User: A phenylalanine sits between two leucines, just past a glycine, in a loop of this target. What is the protein, and what binder do we start from?

Model: It is a thioredoxin-dependent peroxiredoxin from the Bacteroidota/Chlorobiota group, and the binder is a nanobody. Structures and binding effects here are computed predictions, not experimental measurements.

User: Here are the sequences, numbered sequentially rather than by an antibody scheme.

Target: MKISIGMTIPEFSLQNQTGECVYSSSFYGKKTVLFFYPKDDTFLCTKEACSFRDHYQEFIKHNIQVIGISSDSMDSHQSFIKKNSLPYPLLSDESSKVREIMGIPNGLFGLLPGRVTFCIDEHGIIKYIFNSSFSADNHVNEALRVFDII

Starting binder: EVQLLESGGGLVQPGGSLRLSCAASGRTSNIYAMGWFRQAPGKGREFVATIVWSGGITYYGDSVKGRFTISRDNSKNTAYLQMNSLRAEDTAVYYCAAETKVYRGPGDFDYDHYWGQGTQVTVSS

A model of the two together, with the target as the first chain:
């Protein structure tokens, strides 16, 4: 079952950095940028997270929430958020089940978790999927473009 | 539609060296990575090494780090595995693998995998 543009976001739940459950059903009524990244505290992942932080006010101004997901623990996410002053939640997909549900391909024979951004409208419809393992800034720019901010 | 041809296997004494080669042919333009796996009798297939095709970044299994080196020659569409300080536990059939990207739309892709037939490496005194 492959996730494509035009589909409704699948049901899932994950804990944020403080242990609160975030359900995909809570995305209805809001526009969401949902970005999956490989691992906390790596150069590209830090650059990507900080780029979303640096543009955060543009997303909030347009009523768009930003949510990050990786397979790191809740404690790792707390540290990563504090270290980089990230103003948005990070969800812990330690089992990688949500990555699988979202159809995110892993590169290098499974060794490299994919880096994918989903842009989801207020009806829960996936409007855009951007998959790029090597460009942190392009994920933010594509999200801004899809929602007509730039 | 990628075909892989391994060569370089054989019998070697403990502490010896072998170099495996894997030539890719067919529709090679979409190759994202090449790698080596091995399977000893009665065991599952074990990851050995992989190399990202465009950037040359390499990854190794824990059991071979420091002894094996993967490299590539993009002009020949060929990956190499230099195996040094060989041990009896390195005895296995070694399979070359290629990973290609399959695009289904803008920003949407998956991976396909192609496998060689394997080449036997035997480390025996």
């Amino acid at each position: 079952m492959k996730i494509s543009i035009g589909m409704t976001i699948p049901e899932f739940s994950l804990q944020n950095q403080t242990g609160e459950c975030v359900y995909s059903s809570s995305f209805y009524g809001k526009k969401t940028v949902l970005f999956f990244y490989p691992k906390d505290d790596t150069f590209l992942c830090t650059k990507e997270a900080c780029s979303f932080r640096d543009h955060y006010q543009e997303f909030i101004k347009h009523n768009i929430q930003v949510i990050g997901i990786s397979s790191d623990s809740m404690d790792s996410h707390q540290s990563f958020i504090k270290k980089n002053s990230l103003p948005y939640p990070l969800l812990s997909d330690e089992s990688s089940k949500v990555r699988e549900i979202m159809g995110i391909p892993n590169g290098l024979f499974g060794l490299l978790p994919g880096r994918v951004t989903f842009c989801i409208d207020e009806h829960g419809i996936i409007k855009y999927i951007f998959n790029s393992s090597f460009s942190a800034d392009n994920h933010v720019n594509e999200a801004l473009r899809v929602f007509d901010i730039i | 539609e990628v075909q892989l041809l391994e060569s370089g296997g054989g019998l070697v004494q403990p502490g010896g060296s072998l170099r495996l080669s894997c030539a890719a042919s067919g529709r090679t333009s979409n190759i994202y990575a090449m790698g080596w796996f091995r399977q000893a009798p009665g065991k599952g297939r074990e990851f050995v090494a992989t190399i990202v095709w465009s950037g040359g970044i390499t990854y190794y299994g824990d059991s071979v780090k420091g002894r094996f080196t993967i490299s590539r020659d993009n002009s020949k569409n060929t990956a190499y595995l230099q195996m040094n300080s060989l041990r009896a536990e390195d005895t296995a059939v070694y399979y070359c693998a290629a990973e290609t990207k399959v695009y289904r739309g803008p920003g949407d892709f998956d991976y396909d995998h192609y496998w060689g037939q394997g080449t036997q490496v035997t480390v025996s005194s």

Call the best design so far the parent. How does a candidate with the binder replacements p.Ala98Leu, p.Arg104Trp and p.Gly107Tyr rank against it?

Model: About level in predicted binding, so the parent stays. All three lie in CDR3. Leu98, like alanine, only grazes that loop phenylalanine, target Phe109. Trp104 still lies against target Lys2, without arginine's like charge. Tyr107 keeps the backbone hydrogen bond to target Asn131 and adds contact with Phe130, for no net gain.

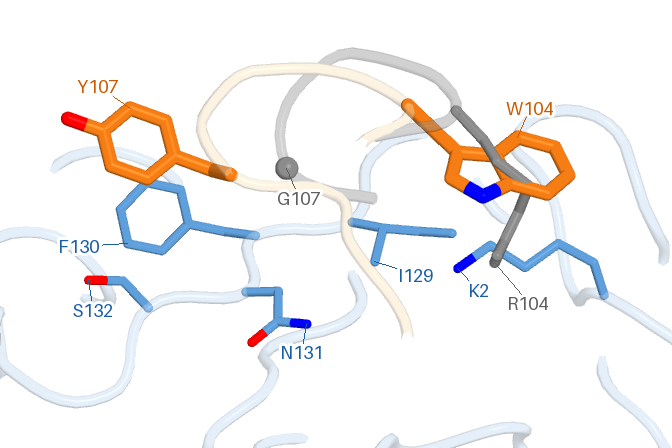
Replacements p.Gly107Tyr and p.Arg104Trp near target Lys2, Phe130 and Asn131, with old side chains gray, new ones orange and target residues blue. Only one of the repeated predictions is pictured each time, with dashes for its possible hydrogen bonds; the discussion ignores those that don't recur across predictions.

User: Does p.Gly105Ser weaken or strengthen the association?

Model: It strengthens it in the prediction and is carried forward. Glycine made no steady contact, and serine merely brushes target Ile5. However, binder Asp108 now packs against target Ile129, and binder Asp110 forms a salt bridge with target Lys2, suggesting that CDR3 settles differently.

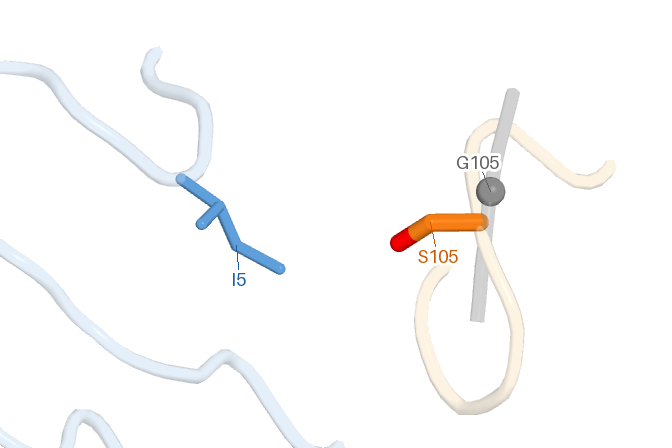
Replacement p.Gly105Ser with target Ile5.

User: Rate p.Ala98Ile, p.Arg104Val and p.Gly107Ala together for affinity.

Model: Positive, as predicted, and all three stay. Ile98 still only grazes target Phe109. Val104 removes a positive charge beside target Lys2, whose salt bridge shifts from binder Asp110 to Asp108. That aspartate also gains a hydrogen bond to target Asn131. Ala107 keeps its backbone bond and adds packing against target Tyr128 and Phe130. No replacement can be credited alone.

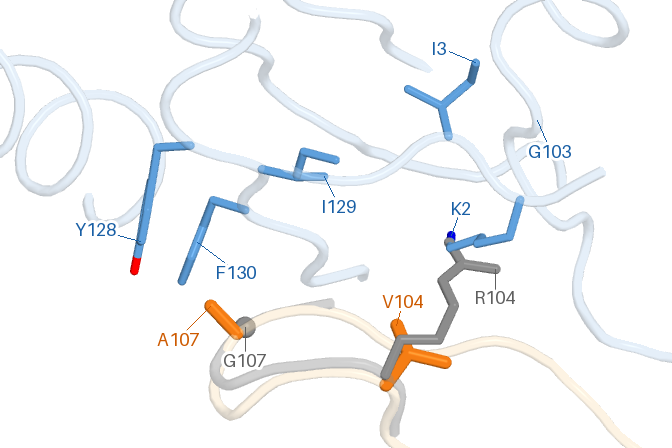
Replacements p.Gly107Ala and p.Arg104Val near target Lys2, Tyr128 and Phe130.

User: Do p.Ile57Arg, p.Phe109His and p.Asp110Met help or hurt?

Model: They hurt predicted binding badly, leaving no reliable model of the complex. In the parent, CDR2's Ile57 makes no steady contact, and Asp110 skims target Lys2 and Pro105. The binder's own Phe109 rests against target Asn131 and forms backbone hydrogen bonds with it and Lys2, making that position the likeliest suspect.

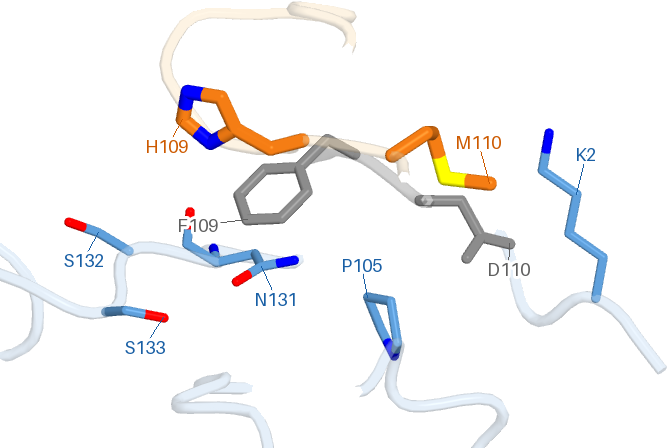
Replacements p.Phe109His and p.Asp110Met near target Lys2, Pro105 and Asn131.

User: How do p.Tyr32Phe, p.Phe109His and p.Asp110Met affect recognition?

Model: Predicted recognition suffers greatly, and the binder's placement is again uncertain. CDR1's Tyr32 lies against target Leu108 and Phe134, and phenylalanine removes only its hydroxyl. Suspicion falls more on the two replacements shared with the previous candidate.

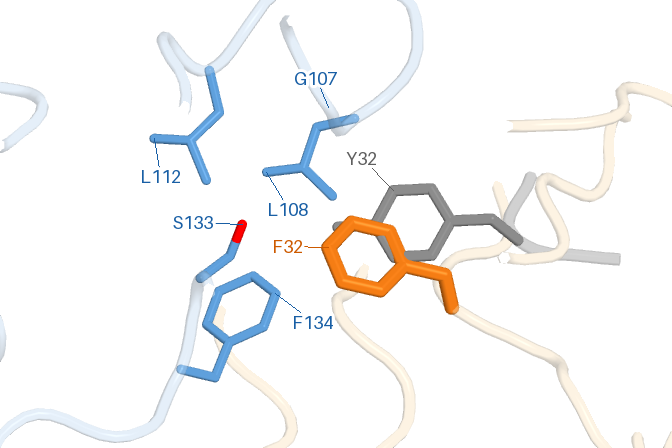
Replacement p.Tyr32Phe near target Leu108 and Phe134.

User: Where does a candidate with p.Met34Ile, p.Asp110Val and p.Tyr111Arg rank?

Model: Far below the parent in predicted binding, with no dependable pose. Met34 in CDR1 and Asp110 touch the target lightly, whereas Tyr111 covers target Pro105, Asn106 and Gly107. A flexible, charged arginine may replace that flat ring poorly, though it is not tested alone.

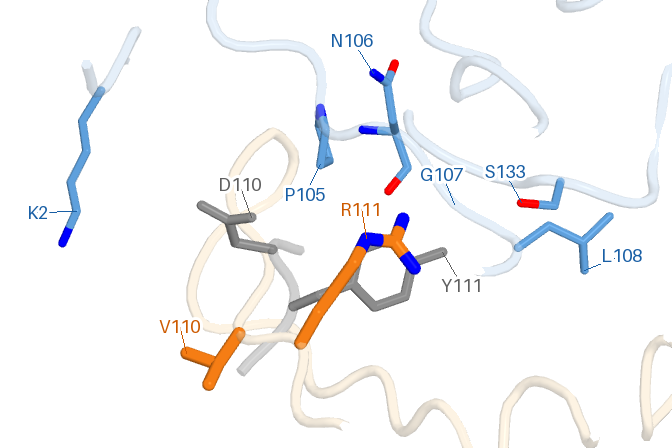
Replacements p.Tyr111Arg and p.Asp110Val near target Lys2, Pro105, Asn106 and Gly107.

User: Do p.Tyr32Phe, p.Ile57Arg and p.Phe109His weaken or strengthen the association?

Model: They weaken it sharply in the prediction, and no clear arrangement emerges. Binder Asp110 is intact this time, pointing toward the recurring histidine at binder position 109, beside target Asn131.

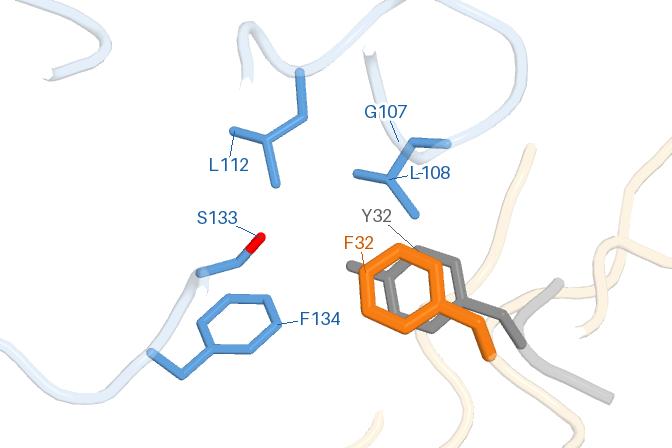
Replacement p.Tyr32Phe beside target Gly107, Leu108 and Phe134.

User: How would you rate p.Phe109His alone?

Model: Strongly negative for predicted affinity. This replacement suffices to make the pose unreliable in this parent. The smaller, more polar ring may support CDR3 less well against target Asn131, although histidine could make the same backbone bonds.

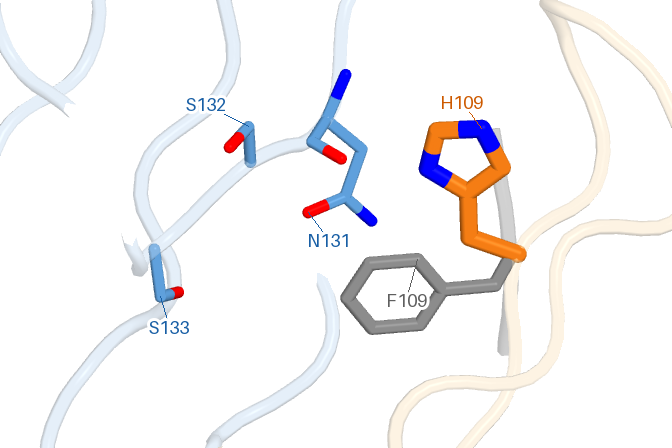
Replacement p.Phe109His near target Asn131, Ser132 and Ser133.

User: Do p.Ala97Phe, p.Ile98Leu and p.Tyr111Val help or hurt?

Model: They hurt predicted binding severely, with no trustworthy pose. Ala97 sits against target Phe109, where another ring could crowd it, while Ile98 hardly reaches it. Valine probably cannot span target Pro105 to Gly107 as Tyr111 does.

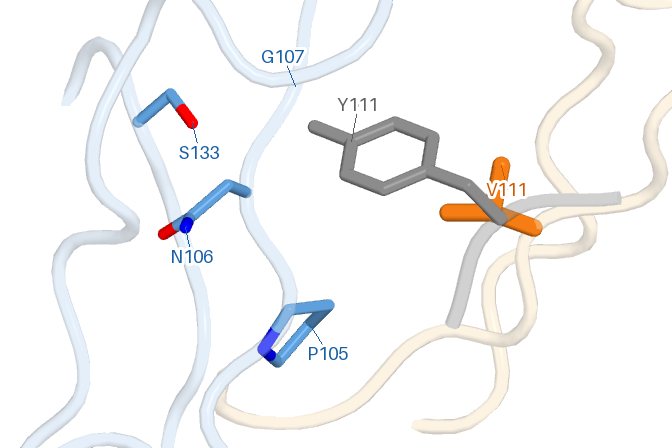
Replacement p.Tyr111Val, overlaid on the parent's pose, near target Pro105, Asn106 and Gly107.

User: What does the reversal p.Ser105Gly do to recognition?

Model: Predicted recognition suffers, so serine stays. Neither residue holds a steady target contact here. Binder Pro106 gains packing against target Ile5, but binder Asp108 loses its packing against target Asn131, again suggesting an indirect effect through loop shape.

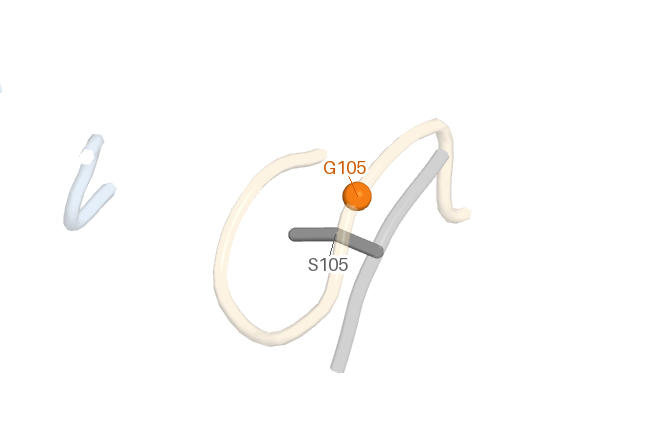
Replacement p.Ser105Gly, with no target residue near enough to draw.

User: How do p.Ala33Phe, p.Glu99Phe and p.Asp108Arg rank?

Model: Far below the parent in the prediction, without a credible pose. CDR1's Ala33 grazes target Leu108 and Phe109. Glu99 hydrogen-bonds to their backbone, which a phenylalanine side chain cannot do. Arg108 would turn the salt bridge with target Lys2 into a meeting of like charges. Any of these could contribute.

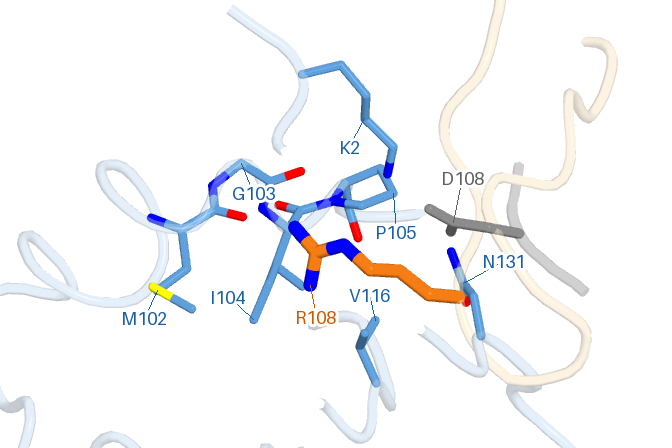
Replacement p.Asp108Arg, overlaid on the parent's pose, near target Lys2 and Asn131.

User: Do p.Ile98Met, p.Glu99Leu and p.Tyr111His weaken or strengthen the association?

Model: They weaken the modelled association greatly, leaving the pose unresolved. Ile98 is peripheral, but leucine cannot accept Glu99's hydrogen bonds, and histidine offers target Pro105 to Gly107 a smaller ring than Tyr111.

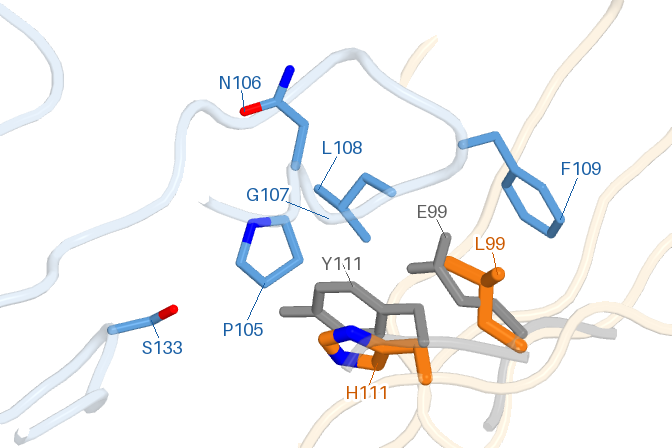
Replacements p.Glu99Leu and p.Tyr111His, overlaid on the parent's pose, along target Pro105 to Phe109.

User: Rate p.Tyr32Phe, p.Thr100Val and p.Asp110Met.

Model: Positive for predicted affinity, giving a new parent. Phe32 retains tyrosine's contacts with target Leu108 and Phe134, and binder Val52 now reaches Phe134 too. Val100, like threonine, makes no steady contact. Met110 packs against target Lys2, which aspartate only skimmed. Better nonpolar packing may explain the shared gain.

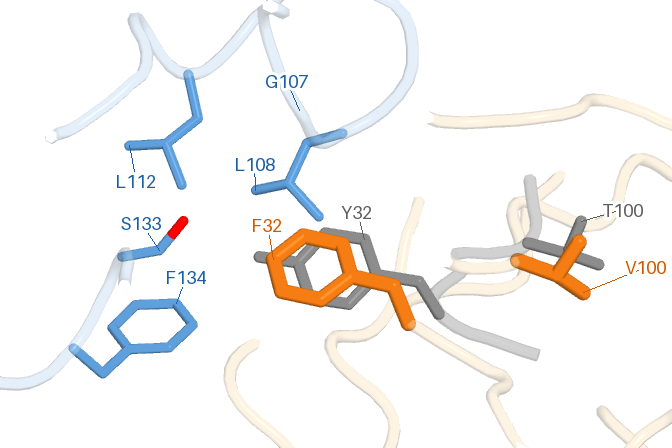
Replacements p.Tyr32Phe and p.Thr100Val, with target Leu108, Ser133 and Phe134.

User: Do p.Glu99Ile, p.Ala107Lys and p.His113Ile help or hurt?

Model: They hurt predicted binding heavily, and no convincing pose remains. Isoleucine gives up Glu99's hydrogen bonds, lysine puts a long, charged chain where Ala107 meets target Tyr128 and Phe130, and His113's ring no longer flanks target Phe109. Their effects cannot be separated.

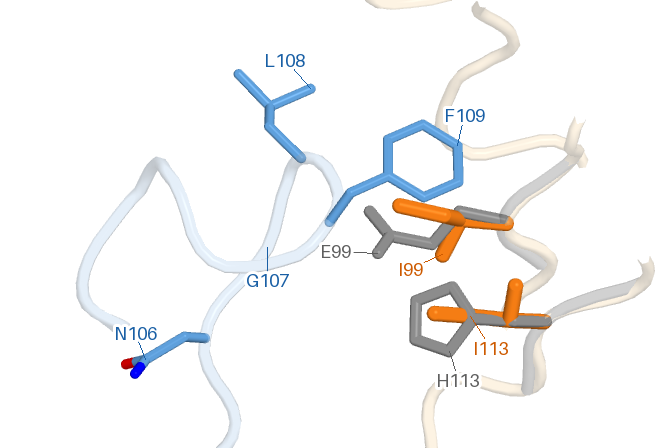
Replacements p.Glu99Ile and p.His113Ile, overlaid on the parent's pose, near target Leu108 and Phe109.

User: How do p.Gly55Thr, p.Ser105Gly and p.Phe109His affect recognition?

Model: Predicted recognition improves, and all three are kept. Positions 55, in CDR2, and 105 make no steady contact before or after. His109 preserves phenylalanine's packing and backbone bond with target Asn131. Binder Phe32, Pro106 and Met110 gain contacts with target Ser133, Ile5 and Pro105, respectively. Both His109 and Gly105 were unfavorable alone in an earlier parent, so context evidently matters, though the contacts do not explain the reversal.

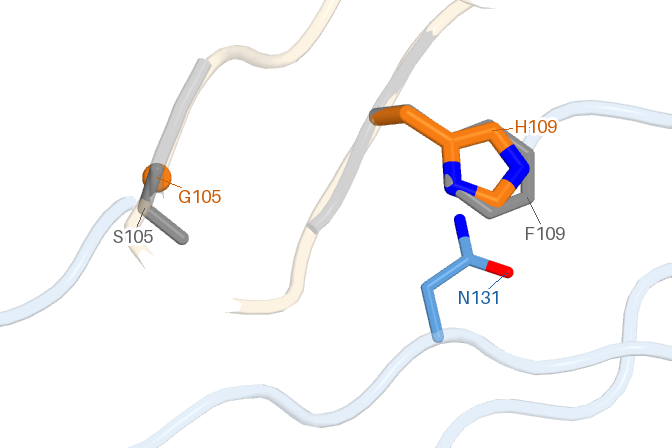
Replacements p.Phe109His and p.Ser105Gly, with target Asn131.

User: Which design is best overall?

Model: That candidate, whose predicted binding is far better than the start's and whose interface is confidently modelled.

Final binder: EVQLLESGGGLVQPGGSLRLSCAASGRTSNIFAMGWFRQAPGKGREFVATIVWSTGITYYGDSVKGRFTISRDNSKNTAYLQMNSLRAEDTAVYYCAIEVKVYVGPADHMYDHYWGQGTQVTVSS

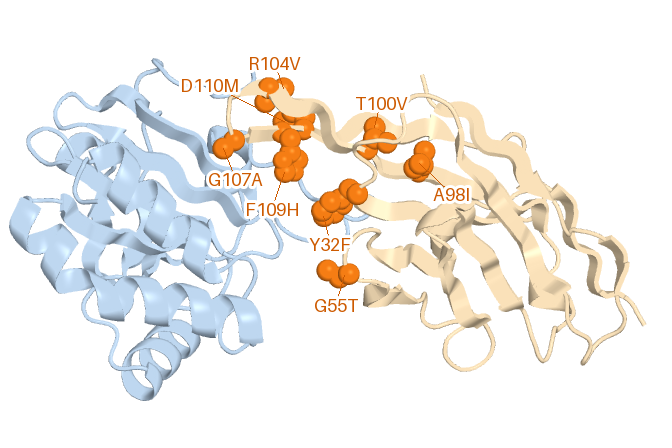
The final complex, with the target pale blue, the binder pale orange and side chains differing from the start as orange spheres.

User: What does this target want from a binder?

Model: The predictions favor enclosing target Phe109 with binder Phe37, Thr50, a small Ala97 and His113, while Glu99 hydrogen-bonds to the loop's backbone. Aromatic or nonpolar side chains at binder positions 32, 47, 52 and 59 cover target Leu108, Leu111 and Phe134, and Tyr111's broad ring covers target Pro105 to Gly107.

Along the target's strand, they favor compact Ala107 against Tyr128 and Phe130, backbone bonds from binder positions 107 and 109 to Asn131, and acidic Asp108 and nonpolar Met110 beside Lys2.

They argue against positive charge near target Lys2 and against replacing binder Glu99 or Tyr111, though that evidence comes from combined replacements. At binder positions 105 and 109, the favored side chain depends on the rest of the design.